Designing a nanobody against an anti-sigma factor antagonist

The target is an anti-sigma factor antagonist from Actinomycetes: MTAIENADRPGRLSFAHHVVDGIRVVTMRGEIDHDVKDLFEEALLTGGDGAPPPRIVVDLGGVTFMDSSGINVLVAAHRRVSGERGWLRIAAAQESVLRVLQLVGVDTFIPCHPAIEQALSG

The starting nanobody, numbered sequentially along its chain: EVQLVESGGGLVQPGRSLTLSCAASGFTVSIAVMTWYRQAPGKQRELVAFIVGGYTHYADSVKGRFTISRDNAKNSIYLQMNSLRPEDTALYYCAALGRLSSGSSYPWLYWGQGTQVTVSS

This is the structural model for those sequences.
């Protein structure tokens, strides 16, 4: 089951998710900063209706901004799913967000793919 | 004004230890991604370690030998480098990625001037 939350508030974060072959695809839209840190974390970690181990694709195609708060959540989610023998992958990050991920080195341990279908294939 | 000032570099023998410090001003280290990078002559800059929130990450080449830490009271981060090897010889940089206000602004990234670590007999 998928829903868009906060979709009618510009600059706020909203998300939807669905499952493809046991992989939970979380599609994000908006800006990821301190104000939405808890919402972002909840979006990644609370909708665990897939079977273990957790396999998550985070679709950042609709995300126009990310700061240290977003990095914190991504690292936390990666560690948690990896500890449960799963994986977390990033898809479709826009240039500005991808640069942030690359500058801090997150892309060295969380795979970043240009599109969802590539992230699903691994 | 954001400033990052590294210190603690020097010449050491292989197998010895050093502690690097990075003092920050103009922002609070606890809300930033704080990173150590290094660059040896003729090589590309490479990630050494970062700390964000309660989480740390290390490059494979230093994992188990180096430890990044943060002291919020001193608004500083540190890199404890143990079992140093000649290949650790490099200029070590502190960097910070901070929060931006909401909007479309590009995230800010600041670099220190670097502190030289030389490991040789």

Every structure and every effect on binding described here is computed rather than measured.

Which way does predicted affinity move with T56L and R99N? The binder's Thr56 makes a backbone hydrogen bond to target Arg79, and its Arg99 lies against target Asp67. Affinity stays about level, so the start remains the template, the design on which the next round builds. Both replacements only graze those partners, suggesting that the old contacts add little in this pose.

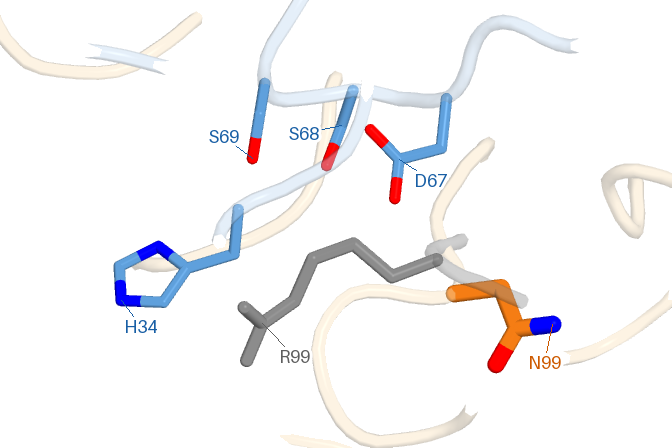
R99N near target His34, Asp67, Ser68 and Ser69, with the old side chain gray, the new one orange and target residues blue. The close-ups each come from a single predicted structure, whose polar contacts are dashed; only those that persist from model to model count as bonds in the text.

How would binding shift with V33Y and Y106W? The binder's Val33 nestles against target Ser68, Ile71 and Val104, while its Tyr106 skims target Ser96 and Arg99. Binding is predicted to weaken greatly, and both changes are dropped. No reliable pose emerges. Tyrosine may be too large for valine's niche, though neither change is tested alone.

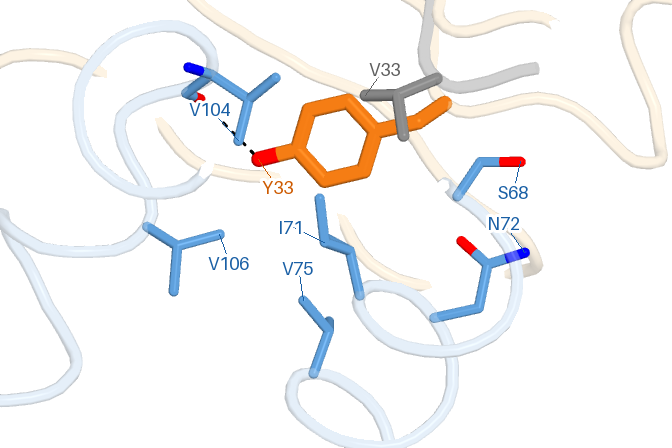
V33Y among target Ser68, Ile71, Asn72 and Val104.

Are G98K and S102G harmful or helpful? In the binder's CDR3 loop, Gly98 brushes target Ser68 and Ser102 has no lasting partner. The pair is predicted to help and enters the template. Lys98 forms a backbone-to-backbone hydrogen bond with Ser68, while binder Arg99, Leu100 and Gly102 gain backbone hydrogen bonds to target Ser68, Asp67 and Asp35, respectively. The benefit may come from a better-seated loop more than from the new charge.

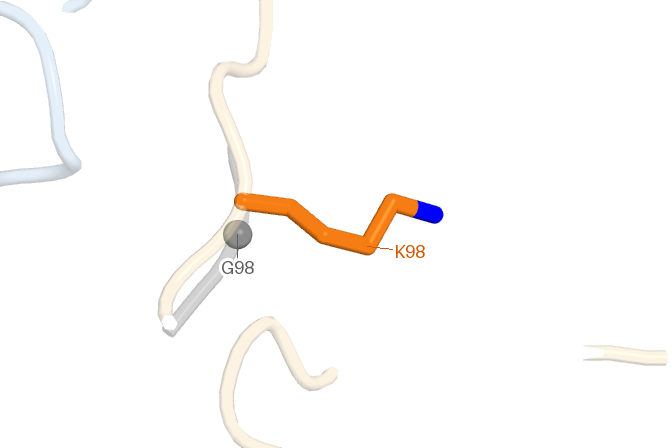
G98K, with no target residue close enough to draw.

Does binding rise after F50V, at a CDR2 phenylalanine resting on target Val75 and Phe109? No, predicted binding falls steeply, and Phe50 stays. The variant cannot be placed with confidence, probably because valine is too short to cover this hydrophobic, helical patch.

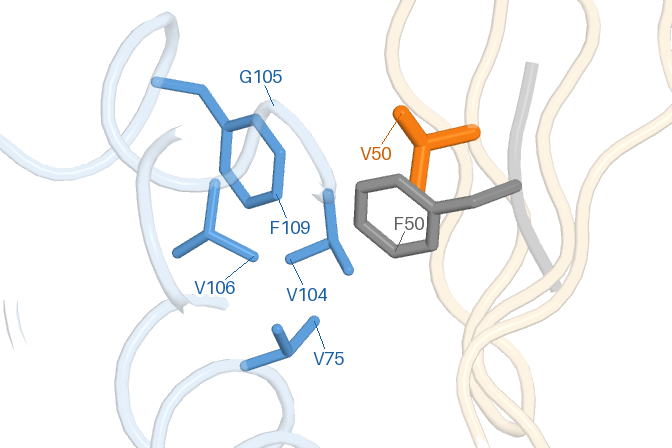
F50V facing target Val75, Val104, Val106 and Phe109.

What does K98L do, given the backbone bonds between binder Lys98 and target Ser68? It impairs predicted binding, so the template stands. Leu98 holds no steady contact. Binder Arg99 also loses target His34 and Ser68, and binder Leu100 leaves target Phe65, although binder Phe50 gains target Val104. The change seems to loosen the neighboring stretch of CDR3.

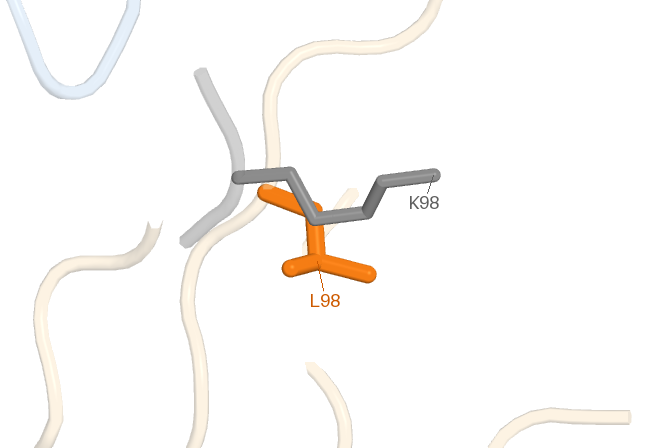
K98L, with no target residue within drawing range.

Which way does affinity move with R99L and G102H? Binder Arg99 hydrogen-bonds to target His34 and Ser68, and binder Gly102 to target Asp35. Predicted affinity moves downward, and neither change is kept. Leu99 meets target Asp67 and His102 bonds to target Glu31 and Asp33, but binder residues 98 and 100 lose backbone bonds to Ser68 and Asp67. The new contacts apparently fail to repay those losses.

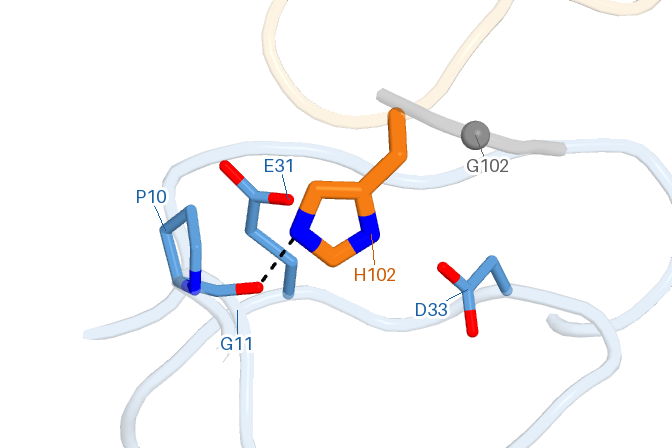
G102H near target Glu31 and Asp33, with the old binder laid onto the new pose.

How would binding shift with G103N, at a binder glycine that only skirts target Arg12 and Asp33? It is expected to stay much the same, and the template keeps glycine. Asn103 finds no regular partner, which may be why it matters so little.

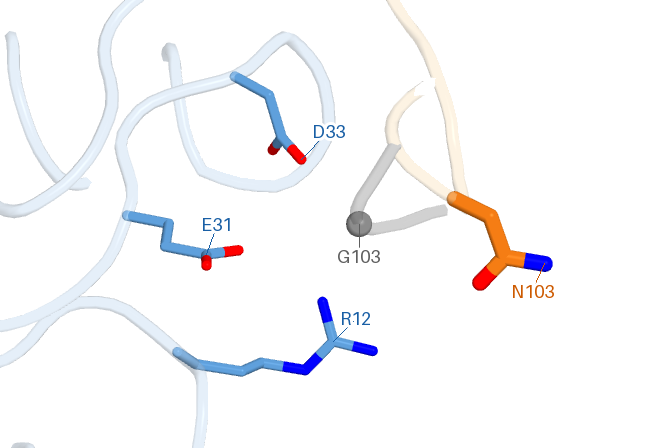
G103N beside target Arg12, Glu31 and Asp33.

Is F50Y harmful or helpful, adding a hydroxyl to the ring that covers target Val75 and Phe109? It is predicted to be very harmful and is discarded. No dependable pose is found. Burying a polar group here may be costly, and together with the valine result this suggests a need for both phenylalanine's size and its nonpolar character.

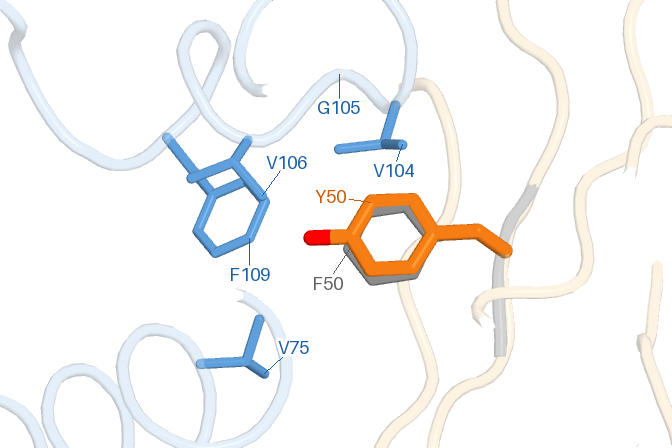
F50Y laid onto the earlier design's pose, near target Val75, Val104 and Phe109.

Does binding rise when K98L comes with L100R? Binder Lys98 bonds to target Ser68, while binder Leu100 touches target Phe65 and makes backbone bonds with target His34 and Asp67. Yes, predicted binding rises, and this variant becomes the template. The pose shifts, bringing binder Arg99 and Pro107 onto Phe65 and binder Tyr106 onto target Ser96. Since K98L alone hurts the same template, L100R appears to make the difference, at least alongside Leu98. Neither new residue has a steady contact in this model, so the mechanism is unclear.

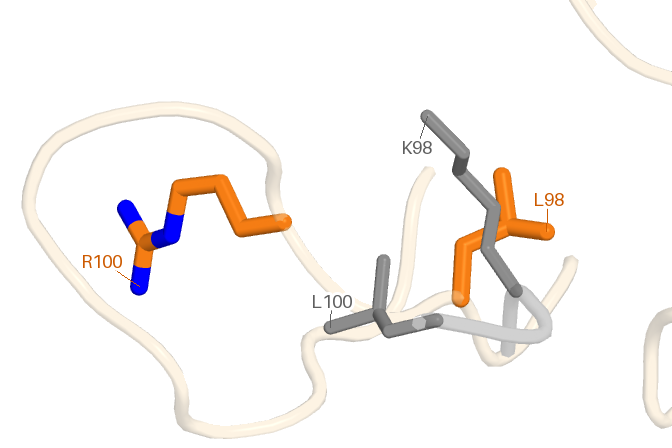
L100R and K98L, with the old binder laid onto the new pose and no target residue near enough to draw.

What do Y55P and R99T do? Binder Tyr55 lies across target Val75, Ala76 and Arg79, and binder Arg99 now forms a salt bridge with target Asp33 and touches target Phe65. The changes impair modelled binding and are left behind. Pro55 no longer reaches Ala76, and Thr99 bonds instead to target Ser68 and Ser69. Reduced helix coverage, the missing charge or both could be responsible.

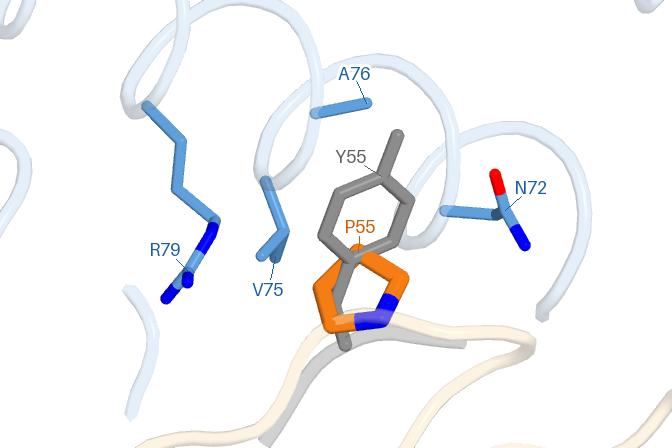
Y55P against target Asn72, Val75, Ala76 and Arg79.

Where does affinity go with G53K and R99H? Binder Gly53 scarcely reaches target Asn72, while binder Arg99 engages target Asp33 and Phe65. Computed affinity goes down, leaving the template unchanged. In a shifted pose, Lys53 meets Asn72, His99 contacts target His34 and Ser68, and binder Arg100 pairs with target Glu31. Losing the Asp33 salt bridge may outweigh these gains, but the lysine could also contribute.

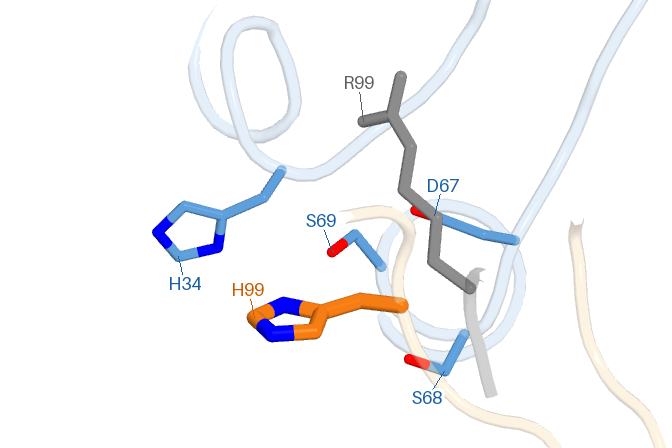
R99H near target His34, Asp67 and Ser68, with the old binder laid onto the new pose.

How would binding shift with G53N and P107Y? Binder Gly53 is at the edge of target Asn72, and binder Pro107 sits against target Phe65, Asp67 and Val100. Binding is predicted to weaken severely, and the template is retained. There is no trustworthy pose to inspect, but tyrosine could crowd the site or remove a bend that proline gives CDR3.

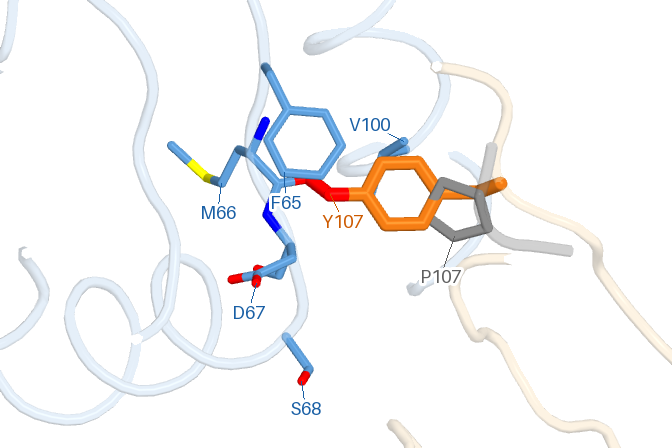
P107Y beside target Phe65, Met66, Asp67 and Val100.

Is P107Y harmful or helpful when paired with R99H? Both original binder residues touch target Phe65, and the arginine also pairs with target Asp33. The combination is very harmful in the prediction and is rejected. Again the pose is uncertain. Suspicion falls on P107Y, which both steep declines share, though it is never isolated.

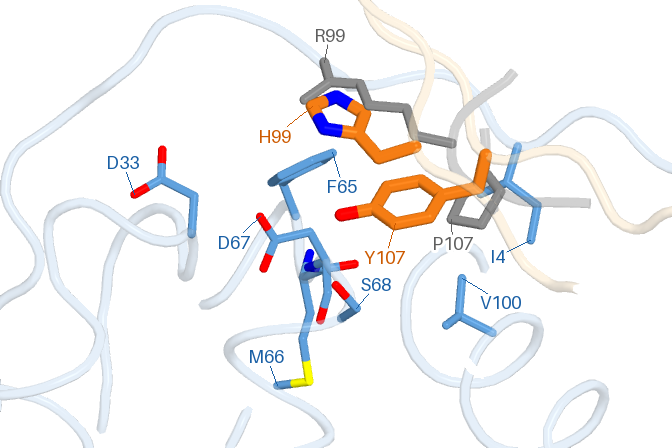
P107Y and R99H near target Asp33, Phe65, Asp67 and Val100.

Does binding rise after T56E and P107L? Binder Thr56 now only grazes target Arg79, while binder Pro107 contacts target Phe65, Asp67 and Val100. No, predicted binding drops sharply, and neither change carries forward. The replacements keep the same partners, so contacts do not explain the result. A role for proline in shaping the loop would fit all the changes at 107, though Glu56 may share the blame.

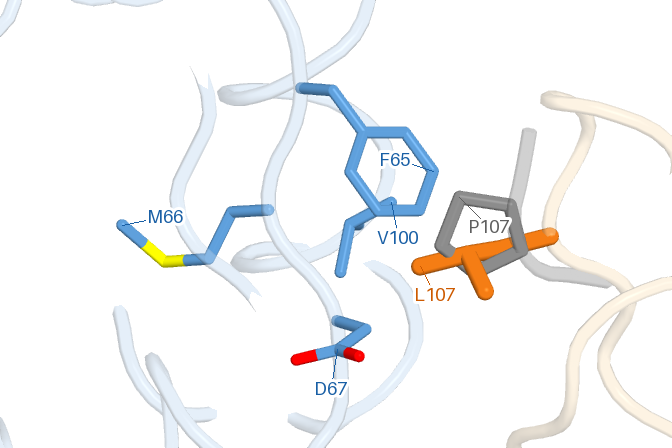
P107L against target Phe65, Met66, Asp67 and Val100.

What does I31D do, at a CDR1 residue with a backbone hydrogen bond to target Ser68? It enhances predicted binding and joins the template. Asp31 keeps that bond, while binder Leu47, Leu97 and Leu98 gain contacts with target Gly105, Val100 and Ser68, respectively. Some packing by binder Arg99, Tyr106 and Pro107 is lost. As aspartate adds no partner of its own, it may act indirectly, by altering how the loops settle.

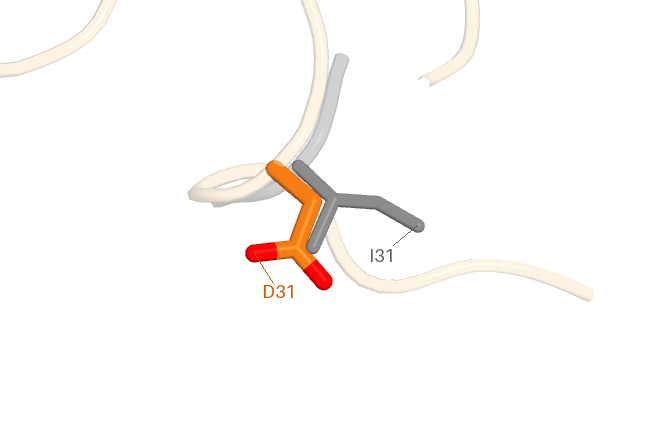
I31D, with no target residue close enough to show.

Which design ranks highest? It is the one carrying I31D, G98L, L100R and S102G, which has a confidently modelled interface and is predicted to bind far better than the start: EVQLVESGGGLVQPGRSLTLSCAASGFTVSDAVMTWYRQAPGKQRELVAFIVGGYTHYADSVKGRFTISRDNAKNSIYLQMNSLRPEDTALYYCAALLRRSGGSSYPWLYWGQGTQVTVSS

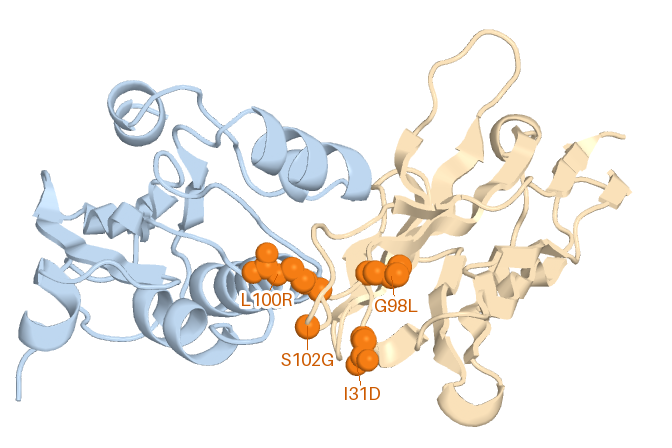
The final complex, with the target pale blue, the binder pale orange and side chains that differ from the start as orange spheres.

What, then, does this target want from a binder? The predictions favor closely fitted, mostly nonpolar side chains over its helices. Binder Phe50 covers target Val75 and Phe109, and the compact binder Val33 fits against target Ile71 and Val104. The binder's Val52 and Tyr55 follow the target helix from Asn72 to Arg79, while its Leu97 and Leu109 meet target Val100 and Leu103. Binder Tyr37 adds a hydrogen bond to the backbone of Leu103.

Along the target's loops, the predictions favor positive charge, backed by backbone bonds to nearby target Ser68 from binder positions 31, 98 and 99. In the final model, binder Arg99 rests on target His34, and binder Arg100 forms salt bridges with target Glu31 and Asp33 despite the like charge of target Arg12. Binder Tyr106 and Pro107 cover target Phe65, and aspartate is preferred to isoleucine at binder position 31.

The clearest thing to avoid is shrinking binder Phe50 or giving it a hydroxyl. Paired changes also argue, less conclusively, against bulk at binder position 33, proline at 55, and replacing the binder's Pro107 or its Arg99 once that arginine engages target Asp33 or His34.